The binder covers a largely helical surface of its target, an excisionase-family DNA-binding domain from Bifidobacterium pseudolongum. Leucine, tryptophan, valine and tyrosine side chains make part of this surface hydrophobic, while the stretch near the target's C-terminus offers a methionine amid acidic residues. The binder is an 82-residue miniprotein that lays two helices across these features, with a long loop between them.

Target sequence: MSDEIYEEQPACHHADTTERDERDVWDMLQYKLLTAADPDGMYMTPEEVAVYTGMSVQALAMARHRGAGPKCLRVTLRDVRYRKRDVDAWMDAGSGE

Starting binder sequence: MKTERERQIEILEKLIKRTKRHIKNYTRPHKKAVKEAKEKGLKEIEPREPLPDVKNDPDFKEFLRNRKKFLRGLQKVLKELQ

This is the structural model for those sequences.
């Protein structure tokens, strides 16, 4: 029997963002961009990518389900990360470069 | 050796340049096509609108507004460091 406590998070604090929560994500994103030793290789949460690209977290999730959007990495069952260089490449391709 | 402030300014300048380029590229084909038609005196020609090409689409307007908001945020931080 697995003793790992698997806590399913109810939707009381889901990925929807208020204006204040978006500001908190912006602050973290700018901090990471300015302090990362390798900004192009840094990892980003879906919320950070949403602020960075202008897409919603929902649109990013829908893109992932369709096999579209930036290349992503599954860190755990619940956690997806994006590498900044992959996000930039996806945005460059989408802009008709 | 650069100071941390100078390094941060360089990072912001690169991000601003990239963000401006993306905004320009997303809007350029429609804007350019309309300008070219007007300069040639042609009657209204529906421009060929590449993806994303729906200038009146609320989702595209929101996306573009968010890109510009991100750009203004970067510019504000840069100004505070200068």
């Amino acid at each position: 029997m697995s003793d790992e406590i698997y806590e399913e998070q109810p939707a009381c604090h889901h990925a929807d963002t208020t204006e204040r929560d978006e500001r908190d994500v912006w602050d973290m994103l700018q901090y990471k961009l300015l302090t990362a030793a390798d900004p192009d290789g840094m990892y980003m949460t879906p919320e950070e990518v949403a602020v960075y690209t202008g897409m919603s977290v929902q649109a990013l999730a829908m893109a992932r389900h369709r096999g579209a959007g930036p290349k992503c990495l599954r860190v755990t069952l619940r956690d997806v990360r994006y590498r900044k260089r992959d996000v930039d490449a996806w945005m460059d391709a989408g802009s008709g470069e | 050796m650069k100071t941390e402030r100078e390094r941060q300014i360089e990072i912001l300048e690169k991000l601003i340049k990239r963000t401006k380029r993306h905004i320009k590229n997303y809007t350029r084909p429609h804007k350019k096509a309309v300008k070219e038609a007007k300069e040639k005196g042609l009657k209204e020609i529906e421009p060929r609108e590449p993806l994303p090409d729906v200038k009146n689409d609320p989702d595209f307007k929101e996306f573009l507004r968010n890109r510009k908001k991100f750009l203004r945020g970067l510019q504000k931080v840069l100004k505070e460091l200068q």

In the starting design, the binder's first helix runs from target L33 and L34 to the acidic target residues D88, D92 and E97. Its second helix covers target W26, Q30 and the segment from V51 to G54. Each variant is built on the running best, initially the starting design, and compared with it. All structures here are predicted, and every verdict on binding is computed from them rather than measured.

## Variant 1: F70M and V77Q

Carrying F70M and V77Q, the binder forms a predicted interaction with the target that is far weaker than that of the running best. Both positions lie on the second helix, where F70 rests against target W26, V51 and Y52, and V77 meets target Q30. The variant cannot be placed reliably, so its contacts are unknown. Methionine gives up a flat aromatic ring, and glutamine makes a hydrophobic position polar. Either could be responsible, and neither is kept.

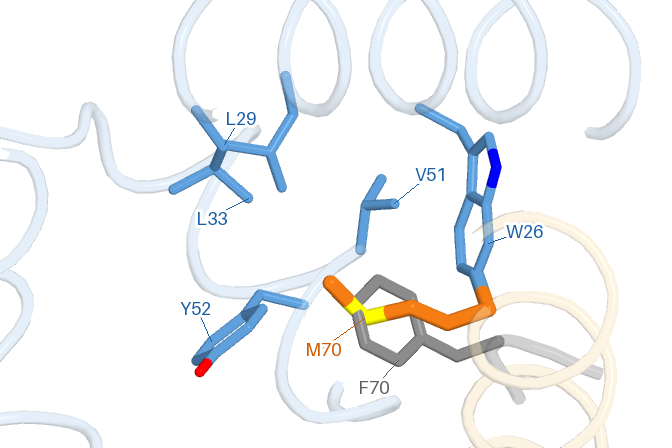
F70M, with the old side chain in gray, the new one in orange, and target W26, L29, L33, V51 and Y52 in blue. Here and below, any dashes link polar atoms that lie close in one sampled model; the text goes by what most predictions agree on, which may be fewer bonds.

## Variant 2: N66H

What happens to predicted binding with N66H is that it goes down sharply. N66, on the second helix, lies against target G54 and hydrogen-bonds to its backbone. With histidine, no dependable bound arrangement emerges. Glycine lets a partner come very close to the main chain, so a plausible inference is that a small amide fits where a bulkier ring does not. N66 stays.

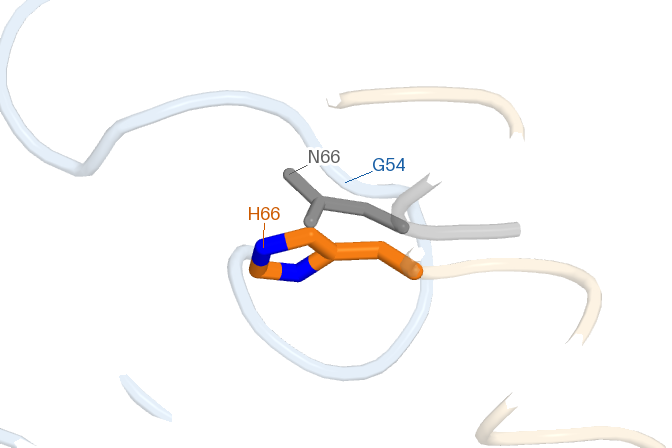
N66H beside target G54.

## Variant 3: R67L

Binding to the target, given R67L, is predicted to drop. From the second helix, R67 hydrogen-bonds to the backbone of target Y52 and leans on target T53 and M91. The variant's position on the target is uncertain. Leucine is shorter and has no side-chain hydrogen-bond donor, which suggests that hydrophobic bulk alone is not enough here. The arginine is retained.

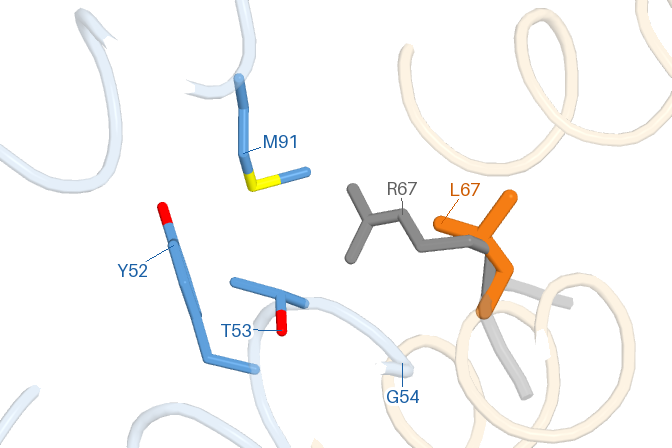
R67L, with the variant laid onto the earlier design's pose, near target Y52, T53, G54 and M91.

## Variant 4: R21H and F70L

The variant with R21H and F70L looks, in the prediction, like a much worse binder than the running best. R21, on the first helix, forms salt bridges with target D92 and E97, while F70 sits among target W26, V51 and Y52. Histidine is shorter than arginine and mostly neutral, and leucine lacks the broad face of phenylalanine. Both contact regions could suffer, but the modelled complex is too uncertain to show it, and the blame cannot be divided. Both substitutions are dropped.

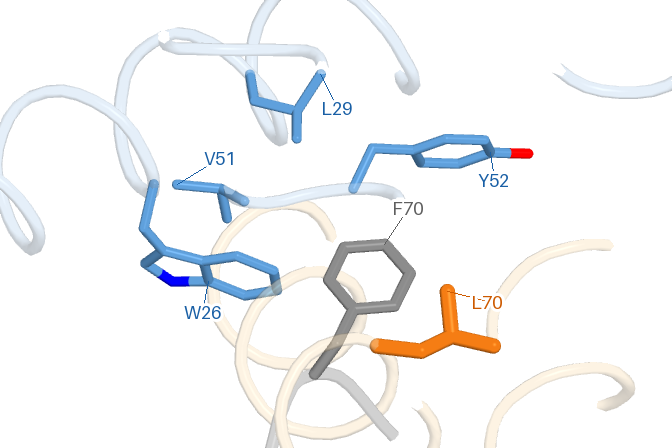
F70L, with the variant laid onto the earlier design's pose, among target W26, L29, V51 and Y52.

## Variant 5: L74S

For L74S, relative to the running best, computed binding deteriorates severely. L74 lies one helical turn beyond F70 and also touches target W26. The serine variant has no well-defined placement. A small polar side chain is a poor cover for a tryptophan ring, so lost hydrophobic contact is the likely cause, though serine may also destabilize the helix. L74 remains.

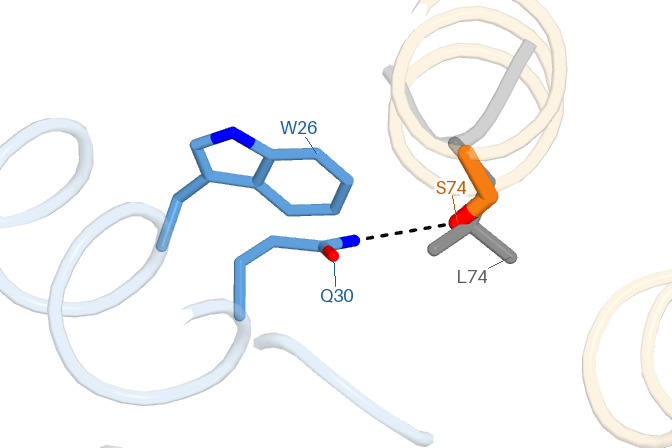
L74S next to target W26 and Q30.

## Variant 6: D53H

D53H in the binder strengthens predicted binding to the target. Position 53 is in the loop, and neither aspartate nor histidine makes a consistent contact with the target. Elsewhere, binder R21 loses its salt bridge to target D92, so the contacts do not explain the gain. Removing a negative charge may help against an acidic target, but this is conjecture. The D53H variant becomes the running best.

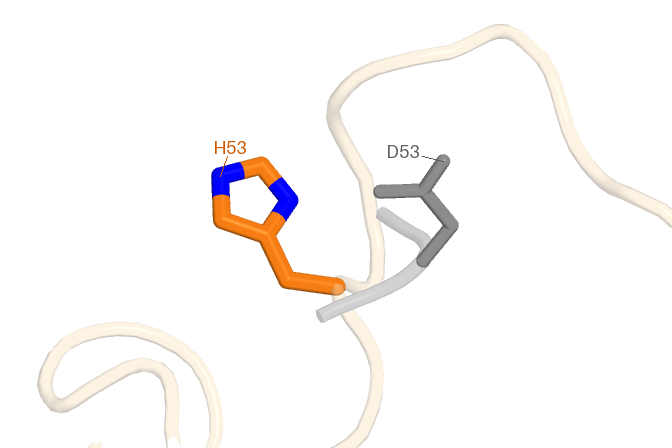
D53H, with the old binder laid onto the new pose and no target residue close enough to draw.

## Variant 7: R7N

Carrying R7N, the binder is expected to interact with the target more weakly than the running best does. Early in the first helix, R7 hydrogen-bonds to the backbone of target L34 and A36, whereas asparagine makes no lasting contact. The substitution removes reach and positive charge along with those bonds, and this result cannot say which matters. It is not kept.

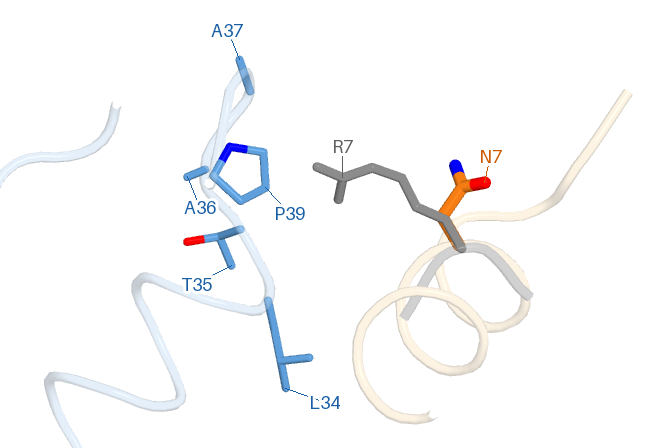
R7N near target L34, T35, A36, A37 and P39.

## Variant 8: P52D

With P52D, what happens to modelled binding is that it goes down. Neither residue at this loop position engages the target consistently, and binder R21 actually regains its salt bridge to target D92. The contacts therefore offer no explanation. Added negative charge or the loss of proline's rigidity might be the cause. P52 is retained.

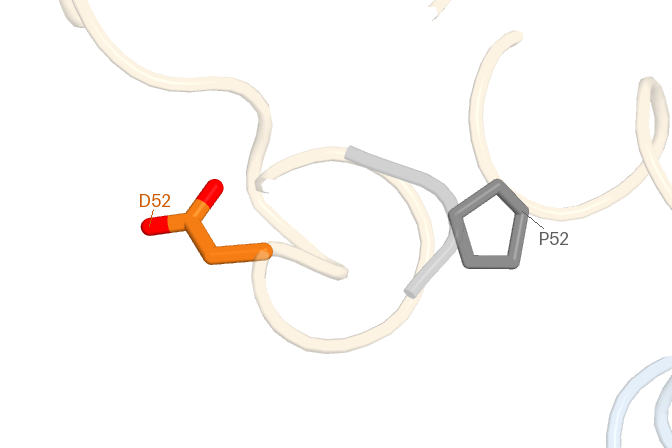
P52D, with the old binder laid onto the new pose and no target residue near enough to show.

## Variant 9: R18N

Predicted binding, given R18N, drops steeply. On the first helix, R18 lies against target D88 and forms salt bridges with target D88 and D92, despite the nearby positive charge of target K84. The short, neutral asparagine keeps none of these contacts. Binder R21 picks up D92 again without rescuing the design, which suggests that the acidic patch needs a long, positive side chain at position 18 in particular. R18 stays.

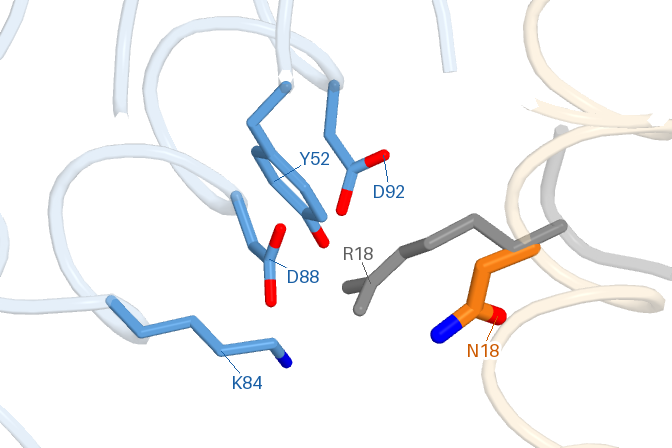
R18N facing target Y52, K84, D88 and D92.

## Variant 10: L42F

The L42F variant looks like a worse binder than the running best in the prediction. This loop residue has no regular contact with the target before or after the change, so the interface does not account for the loss. The larger ring might disturb the binder's own fold. The substitution is discarded.

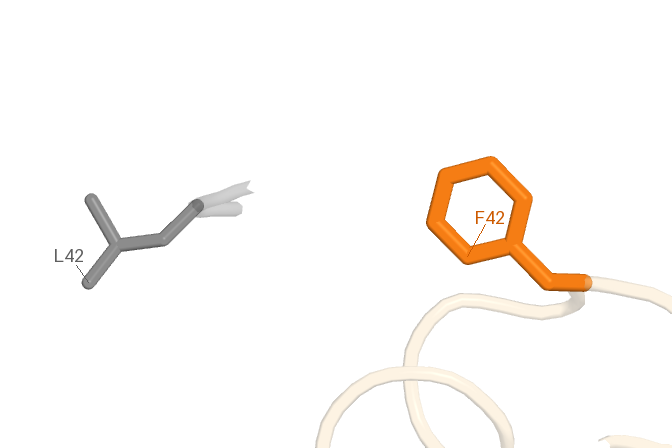
L42F, with the old binder laid onto the new pose and no target residue within drawing distance.

## Variant 11: H22W

For H22W, relative to the running best, predicted binding improves greatly. H22, on the first helix, touches target M91 and hydrogen-bonds to target D92. Tryptophan preserves these interactions and also reaches target Y52, T53 and D88. Its indole still carries an NH donor on a larger nonpolar ring system, so it probably fills spare room without sacrificing the polar contact.

The surroundings adjust as well: binder Y26 settles against target M91, and binder E49 forms a salt bridge with target R66. Binder N66 loses its hydrogen bond to target G54, so that bond appears dispensable, at least in this setting. H22W joins D53H in the running best.

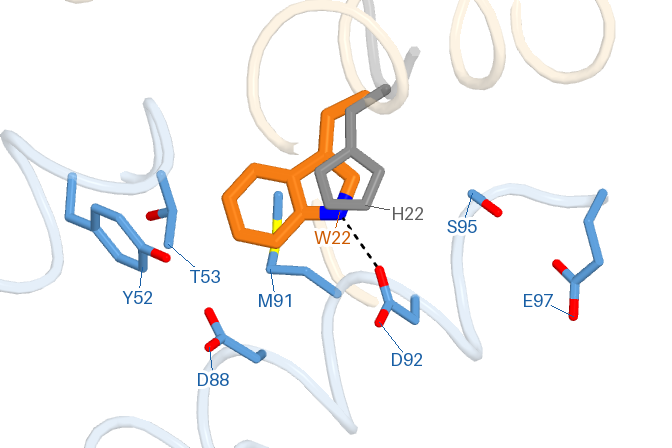
H22W among target Y52, T53, D88, M91 and D92.

## Variant 12: P29V and P58K

P29V and P58K together strengthen the binder's computed hold on the target. On the first helix, P29 only grazes target S95, whereas valine sits properly against it. Position 58, on the second helix, makes no persistent target contact with either side chain. Binder E49 also gains contact with target A68, while binder F70 loses contact with target L29.

Proline lacks the backbone NH that helices use for hydrogen bonding, so either replacement might relieve strain, and the valine contact may help too. Neither substitution can be credited alone. Both are carried into the running best.

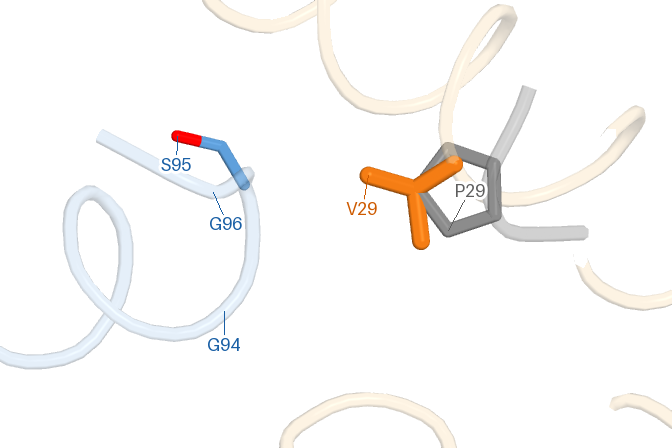
P29V beside target G94, S95 and G96.

## Variant 13: P50Y

Carrying P50Y, the binder forms a modelled interaction that roughly matches that of the running best. In the loop, P50 nestles against target W90, M91 and G94, and tyrosine keeps W90 and G94 but not M91. Binder Q8 gains a hydrogen bond to the backbone of target L34, binder E49 gains one to target W90, and binder P52 meets target M55.

In exchange, binder I11 leaves target L34, binder E49 loses its salt bridge to target R66, and binder R67 loses its bond to the backbone of target T53. Gains and losses seem to cancel, and P50 stays.

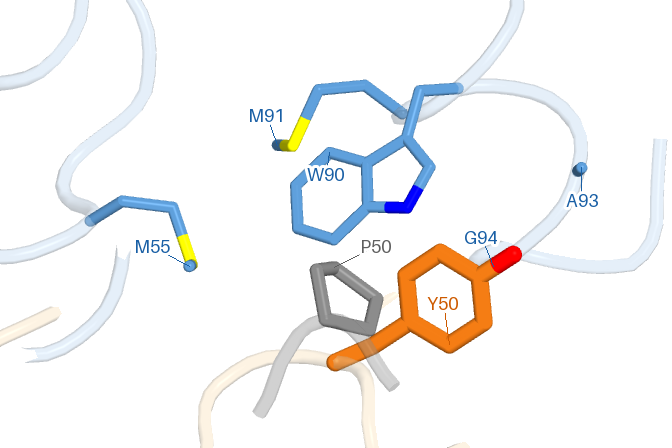
P50Y near target M55, W90, M91, A93 and G94.

## Variant 14: V77L

What happens to predicted binding with V77L is that it more or less stays put. Late in the second helix, valine touches target Q30. The longer leucine reaches target W26 as well, and binder Q8 gains a hydrogen bond to the backbone of target L34. There seems to be room for a larger hydrophobic residue, but the added contacts bring no clear benefit. The running best keeps V77.

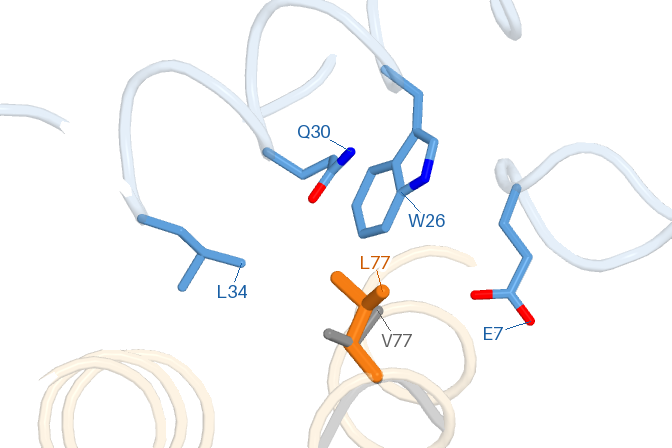
V77L with target E7, W26, Q30 and L34.

## Variant 15: R7K

Computed binding, given R7K, stays about level. Like asparagine before it, lysine loses the hydrogen bonds to the backbone of target L34 and A36 and finds no stable replacement. Since only asparagine is penalized, positive charge or a long, helix-friendly side chain may matter more than those bonds. The inference is tentative, because the two variants are built on different designs. R7 is retained.

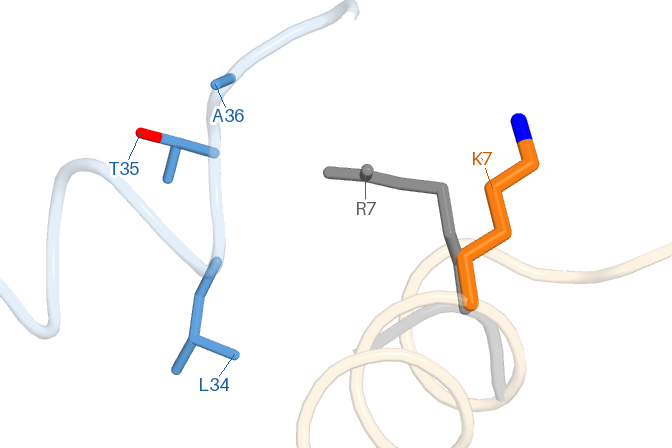
R7K near target L34, T35 and A36.

## Variant 16: F70P

The F70P variant is predicted to be a worse binder than the running best. Phenylalanine spans target W26, V51 and Y52, but proline reaches only W26. New contacts from binder F63 to target M91 and from binder L74 to target Q30 do not make up the difference. Proline probably leaves the hydrophobic patch underfilled and may also bend the second helix. It is not adopted.

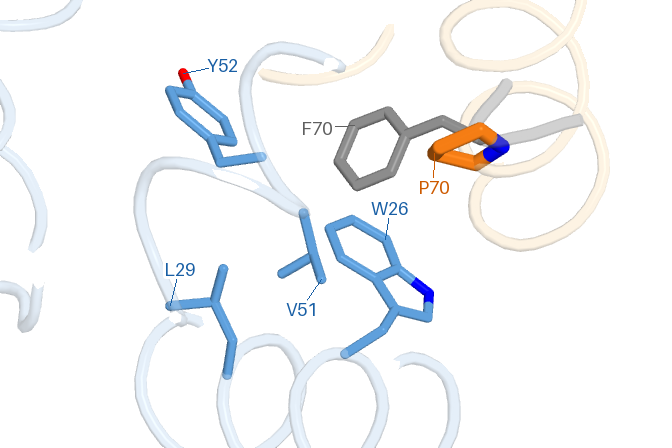
F70P facing target W26, L29, V51 and Y52.

## Variant 17: F70Y

For F70Y, relative to the running best, predicted binding persists essentially unchanged. Tyrosine covers target W26, V51 and Y52 just as phenylalanine does. The shared aromatic ring appears to do the work, with the hydroxyl tolerated but adding little. F70 stays.

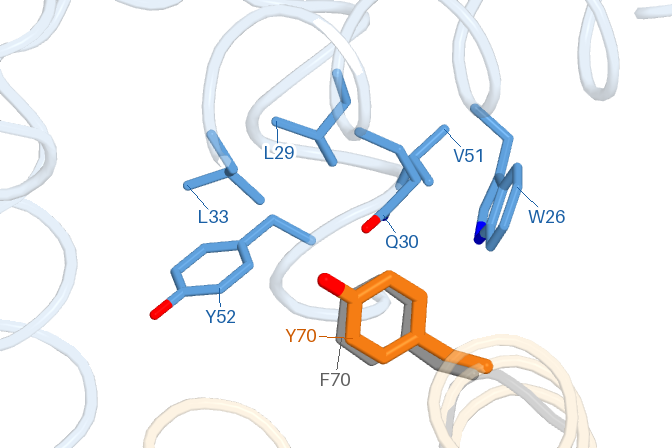
F70Y among target W26, L29, Q30, L33, V51 and Y52.

## The resulting design and what the target favors

The best design overall is variant 12, which carries H22W, P29V, D53H and P58K. It is predicted to bind far better than the starting design, and its interface is modelled with confidence.

Final binder sequence: MKTERERQIEILEKLIKRTKRWIKNYTRVHKKAVKEAKEKGLKEIEPREPLPHVKNDKDFKEFLRNRKKFLRGLQKVLKELQ

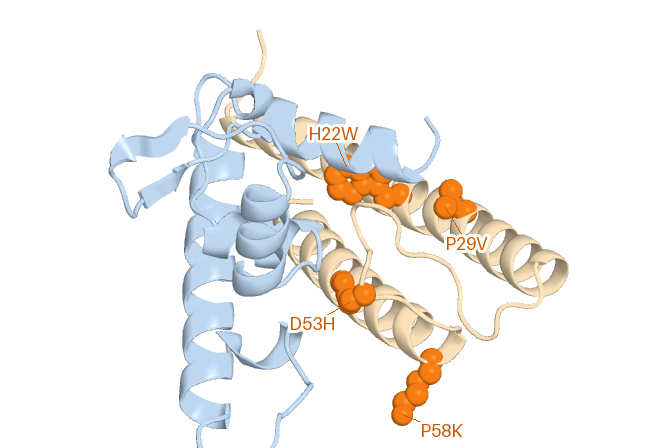
The whole final complex, with the target in pale blue, the binder in pale orange and the side chains that differ from the start as orange spheres.

On the binder's first helix, the predictions favor tryptophan at position 22, where it covers target Y52 and M91 while hydrogen-bonding to target D92, and arginine at 18, opposite target D88. Position 7 accepts arginine or lysine. Binder R21 also faces the acidic patch, although its bridge to target D92 comes and goes without tracking the outcome. Binder I11, L12 and L15 cover target L33 and L34, but no variant tests them.

On the second helix, the predictions favor an aromatic ring at 70 and leucine at 74 over target W26, with valine or leucine at 77. Along the target backbone from V51 to G54, they prefer a compact asparagine at 66 and a long hydrogen-bond donor, arginine, at 67. They also favor histidine over aspartate at loop position 53, and V29 with K58 over the original prolines, as a pair.

The changes to avoid, by these predictions, are trading interface arginines for shorter neutral residues, shrinking the hydrophobic side chains around target W26, and placing histidine against target G54. Loop positions also need care, since aspartate at 52 and phenylalanine at 42 each lower predicted binding without any consistent contact with the target.